The target is a TUDOR domain-containing hypervirulence associated protein from a eukaryote.

Target sequence: MGNPKEEKALEDKGIKPGDFVSTKYRGGTREGVVERIAKTPEEHPHPPKVIFTNQRGKEVAHNPSTLEKKAAAEEQDEEPDE

Starting minibinder sequence: PTLLDVIRVIIQPLRTAPIVIRRTIRRAIQQGGGNPAVVREALRIIRRVILANLAIIARAIRRYRRHVRRLREQGLIPQ

This is the structural model for those sequences.
Amino acid sequence: MGNPKEEKALEDKGIKPGDFVSTKYRGGTREGVVERIAKTPEEHPHPPKVIFTNQRGKEVAHNPSTLEKKAAAEEQDEEPDE
Amino acid sequence: PTLLDVIRVIIQPLRTAPIVIRRTIRRAIQQGGGNPAVVREALRIIRRVILANLAIIARAIRRYRRHVRRLREQGLIPQ
Repeated sequence: MGNPKEEKALEDKGIKPGDFVSTKYRGGTREGVVERIAKTPEEHPHPPKVIFTNQRGKEVAHNPSTLEKKAAAEEQDEEPDE
Repeated sequence: PTLLDVIRVIIQPLRTAPIVIRRTIRRAIQQGGGNPAVVREALRIIRRVILANLAIIARAIRRYRRHVRRLREQGLIPQ
């Protein structure tokens, strides 16, 4: 049994294993390819959680509501340029 | 960005991709026993990790080239 808000966010955003996801964080951006989705409390407290490996190599779990699906970094290369 | 900044950005995916790939293979073996759906999901994840890392590297190089071009146009470094 999971948090209904987060279950809705997971469904609405269509996040699944293999998707590239990101969220802003104060020290930078957390991003990675989804490895699995934790759906039971035995796997992680307060499911559902989206599990990926951050840029430092650590496995992290995030609520679906805080994540955005992105194309890989190439599709985000809109130039700041002015 | 400096050249050092570009190197920092490139090193991160080179360090993390093998970790994720190995973990994905291990999980597929534990779950699978040859189950095609499990194998297919694992291969999708591995493919996406490789593609994402290549895209990050390409973006870092493009941003560096753009920055150097701006400095040349401003006369801050020689052409």

Nothing here was measured experimentally; all structures and binding effects are computational predictions.

The first mutant carries L51V, on the binder's second helix, and with this swap the complex is predicted to hold as before. L51 only grazes the target's A72, and the shorter valine has no steady partner. Binder R59 gains a contact with target Q76, without evident benefit. The starting design remains the parent sequence, the one on which the next mutant is built.

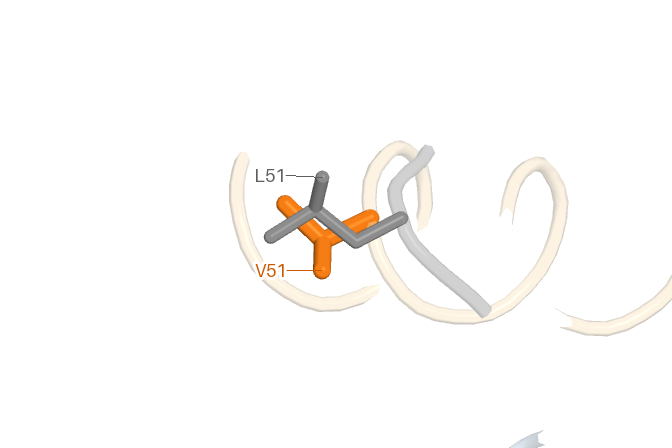
The L51V site, with the old side chain in gray and the new in orange; target residues, blue in close-ups, are too distant to appear here. The close-ups each come from a single predicted structure, whose polar contacts are dashed; the text goes by what most predictions agree on, which may be fewer bonds.

R48N, also on helix 2, improves predicted binding. The arginine rests against target G18 and V33; asparagine keeps both contacts and adds a hydrogen bond to the backbone of G18. Glycine leaves its backbone accessible, and a short amide probably suits that spot. N48 joins the parent sequence.

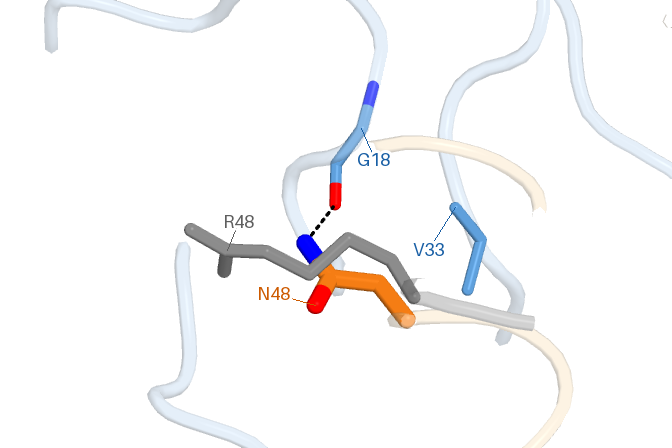
R48N beside target G18 and V33.

Set against the parent sequence, the R69K mutant is expected to bind about the same. Neither side chain engages the target steadily from this position late in helix 2, and the charge is unchanged. R69 stays.

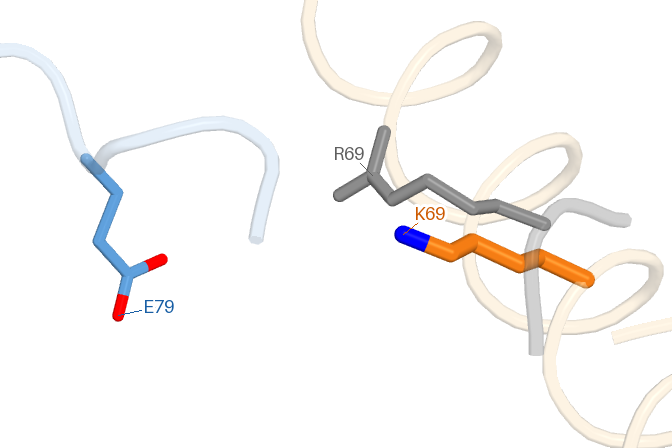
R69K with target E79.

For binding to the target, R27D on helix 1 is predicted to be harmful. R27 sits near the target's R36, so replacing a like charge with an opposite one looks attractive on paper. Yet the mutant cannot be placed reliably on the target, leaving no contacts to explain the loss. The swap is dropped.

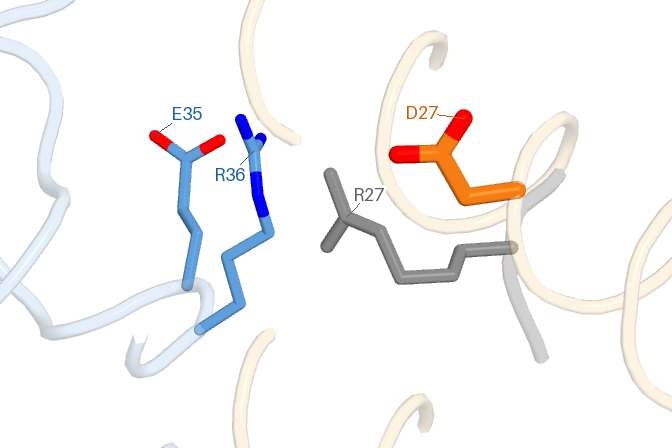
R27D with target E35 and R36.

Owing to the paired swaps R27K and L51E, the modelled complex weakens. Lysine preserves the positive charge near target R36, while glutamate adds a negative one where leucine has no steady contact. The binding arrangement is again uncertain, and neither swap can be blamed alone. Neither is kept.

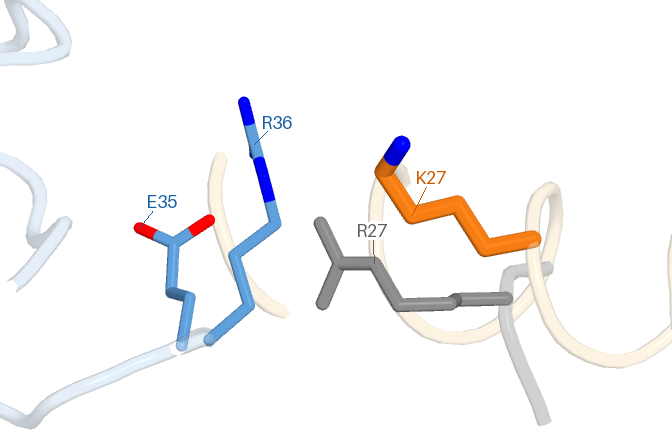
R27K with target E35 and R36.

I56V has essentially no effect on predicted binding. It trims one carbon from a helix 2 side chain that makes no lasting target contact before or after, and the parent sequence keeps isoleucine.

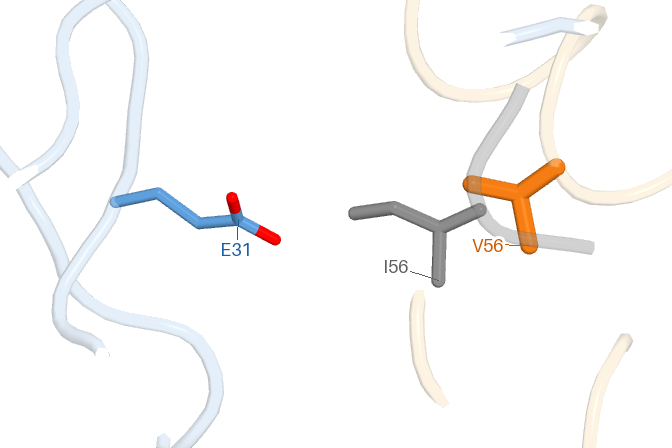
I56V with target E31.

Compared with the parent sequence, the V20K mutant is predicted to bind far more weakly. V20, on helix 1, nestles against target E35 and T53. A lysine might seem able to pair with E35, but no dependable bound arrangement emerges. The likely reading is that this spot suits a compact nonpolar group and cannot house a long, charged one. V20 stays.

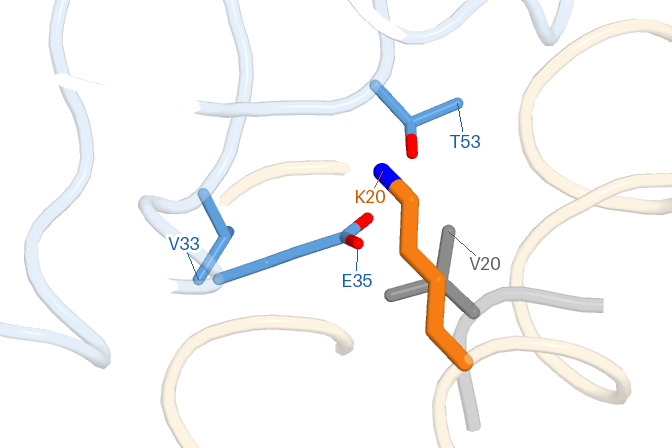
V20K among target V33, E35 and T53.

For predicted binding, A52F on helix 2 is highly beneficial. Alanine reaches only target F20, whereas phenylalanine spreads across F20, E31, G32, V33 and Q55. The ring plausibly fills open space over the target's strands, where G32 has no side chain in the way. Elsewhere, binder Q12 gains packing and a backbone hydrogen bond with target R56, and binder I56 meets target Q55, though N48 loses its packing against G18. F52 is carried forward.

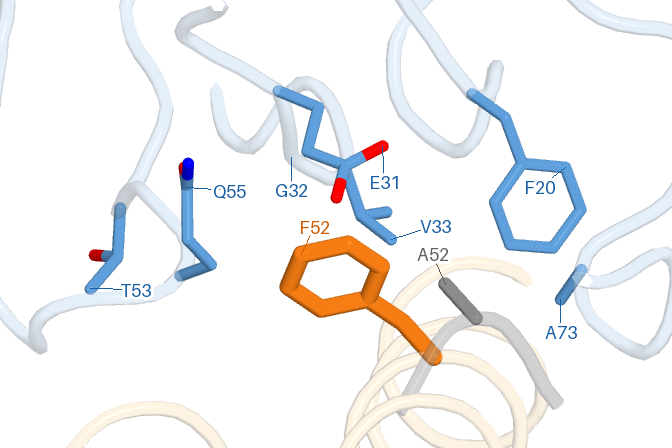
A52F with target F20, E31, G32, V33, T53, Q55 and A73.

With Q12D and V49F together, the complex is predicted to weaken. On helix 1, Q12 hydrogen-bonds to the backbone of target Q55 and R56 and leans on R56; the shorter aspartate merely brushes Q55. On helix 2, phenylalanine loses most of valine's contact with target V33 despite its size. Either loss could be responsible, and both swaps are discarded.

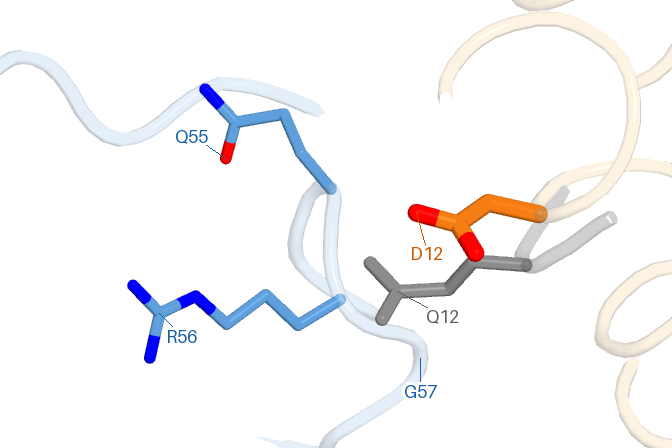
Q12D beside target Q55, R56 and G57.

The pair I19R and A58R improves computed binding. Neither original residue has a steady partner. Now R19, on helix 1, hydrogen-bonds to the backbone of target G57, and R58, on helix 2, forms a salt bridge with target E75, although binder R66 loses its bridge to E79. Arginine's reach seems to bring these target loops within range, but the credit cannot be divided. Both swaps enter the parent sequence.

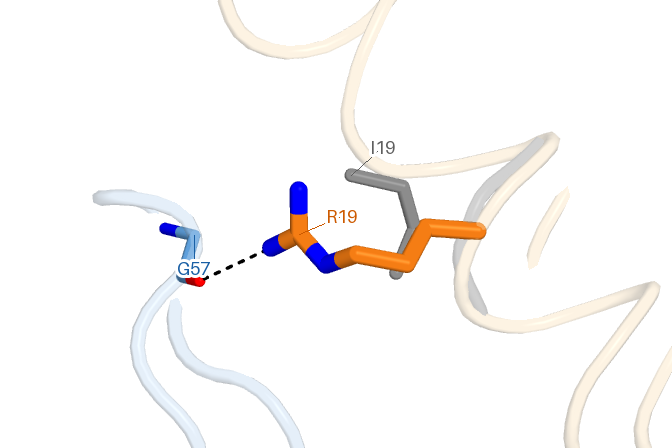
I19R beside target G57.

The R70N mutant and the parent sequence are expected to bind about equally. R70, late in helix 2, pairs with target D81 in the starting design but has no stable contact in the current parent. Asparagine finds none either, and the swap is not kept.

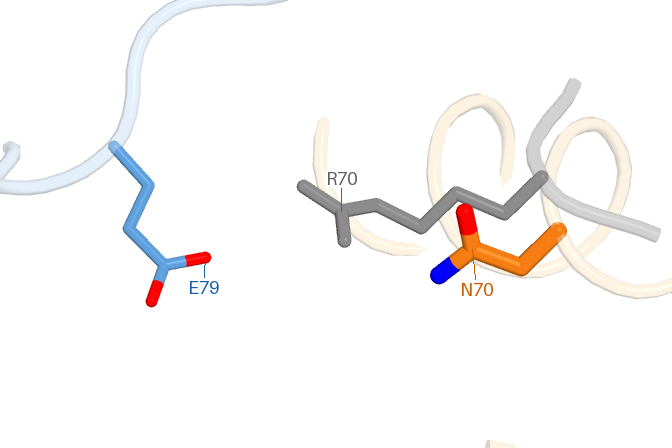
R70N with target E79.

For binding to the target, F52H is computed to be detrimental. The parent's phenylalanine covers target E31, G32, V33, N54 and Q55. Histidine keeps the first three and touches F20, but gives up N54 and Q55, and binder I56 also parts from Q55. A smaller, more polar ring apparently covers this patch less well, so F52 remains.

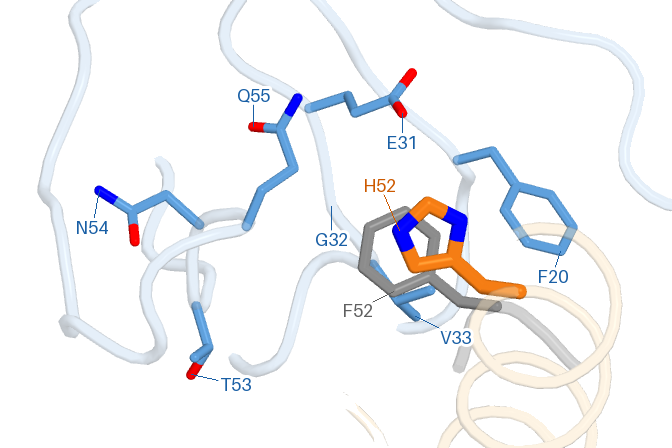
F52H with target F20, E31, G32, V33, T53, N54 and Q55.

After the helix 2 swaps E41I and R59K, the modelled complex is about as stable as before. Isoleucine barely reaches target P17, which E41 rests against, and lysine trades R59's salt bridge with target E31 for a glancing contact with E75. Neither original contact seems essential. The parent sequence is unchanged.

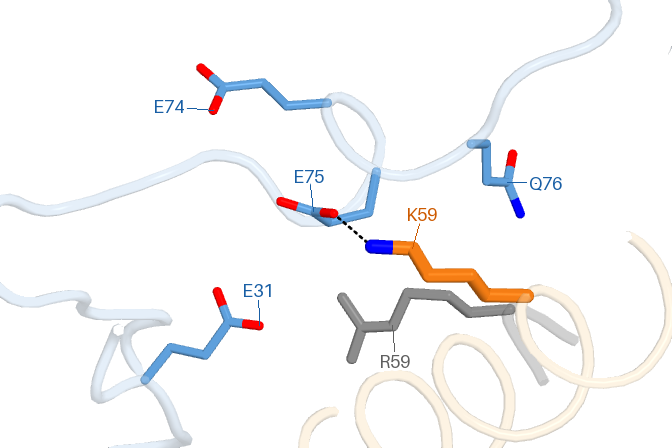
R59K with target E31, E74, E75 and Q76.

Combining I45H and N48Q on helix 2 weakens predicted binding. Histidine retains isoleucine's contacts with target P17 and E35, adding G18 and a hydrogen bond to the V34 backbone. Glutamine lies against target G18, F20 and V33 but lacks asparagine's hydrogen bond to G18. Binder R27 and E41 also lose their packing against R36 and P17, respectively. The losses may outweigh the gains, though neither swap is tested alone. Both are dropped.

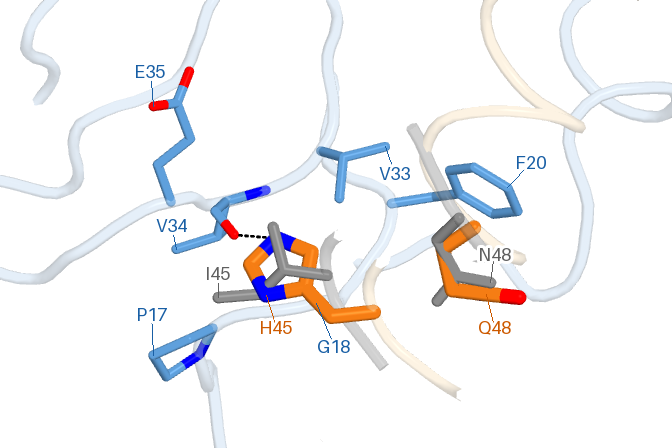
I45H and N48Q with target P17, G18, F20, V33, V34 and E35.

Next to the parent sequence, the E41R mutant is predicted to bind much the same. Both side chains lie against target P17, an uncharged ring, which may be why reversing the charge matters so little. E41 stays.

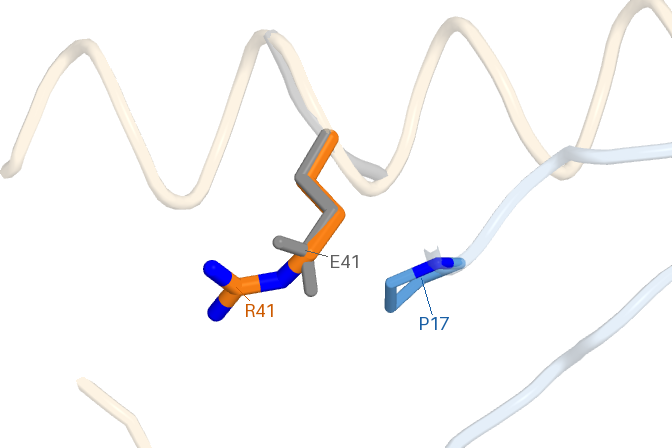
E41R beside target P17.

For modelled binding, E41Q is inconsequential. The neutral glutamine touches target P17 just as glutamate does, again suggesting that charge is unimportant here. The swap is not adopted.

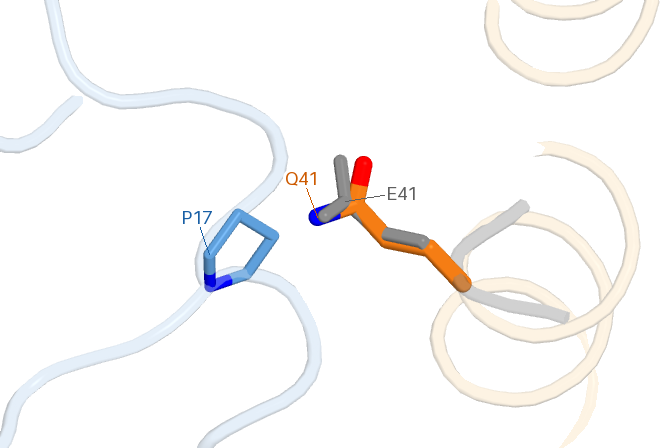
E41Q beside target P17.

With Q12I and I45L, the complex is expected to hold about as well as before. I12 still rests on target R56 but loses glutamine's hydrogen bond to the Q55 backbone. L45 keeps target P17 and E35 and adds G18 and V33, while binder T16 gains a contact with target T53. The hydrogen bond may be dispensable, or the extra packing may offset its loss. Neither swap is retained.

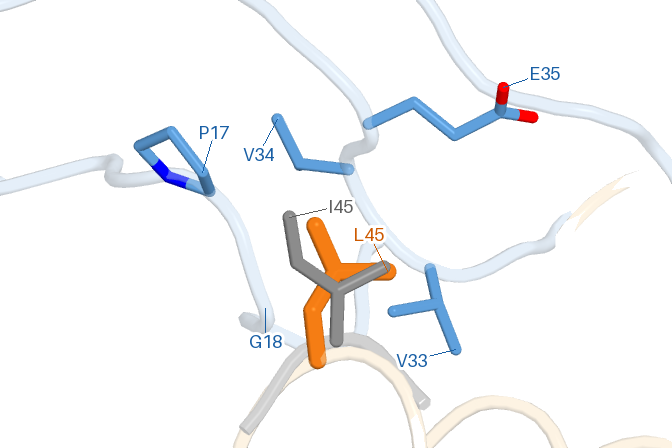
I45L with target P17, G18, V33, V34 and E35.

N53Q, on helix 2, leaves predicted binding essentially unchanged. Neither amide holds a target contact. Binder R58 gains a salt bridge with target E74 while F52 loses touch with N54, and the parent sequence stands.

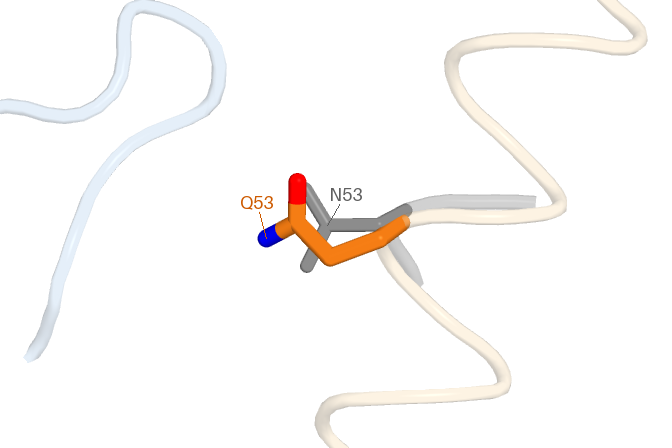
The N53Q site, with no target residue near enough to be drawn.

The best design overall carries I19R, R48N, A52F and A58R. It is predicted to bind far better than the start, with a confidently modelled interface.

Final sequence: PTLLDVIRVIIQPLRTAPRVIRRTIRRAIQQGGGNPAVVREALRIIRNVILFNLAIIRRAIRRYRRHVRRLREQGLIPQ

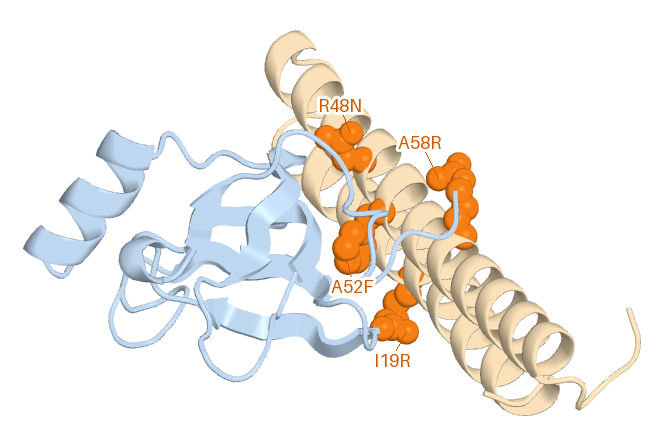
The whole final complex, with the target in pale blue, the binder in pale orange, and the side chains from I19R, R48N, A52F and A58R as orange spheres.

Against this target, the predictions most clearly favor a large nonpolar ring at binder position 52, covering target E31, G32 and V33 and reaching Q55. They also favor a short amide at 48, bonding to the target's G18 backbone, and a compact nonpolar residue at 20, against target E35 and T53. Arginines at 19 and 58 help as a pair, reaching the target's G57 backbone and acidic E75. Binder position 41 tolerates varied chemistry, and the swaps tried at 53, 56, 69 and 70 change little.

The predictions argue against lysine at binder position 20, aspartate at 27, and alanine or histidine in place of F52. They also disfavor R27K with L51E, Q12D with V49F, and I45H with N48Q, although those warnings apply only to the pairs.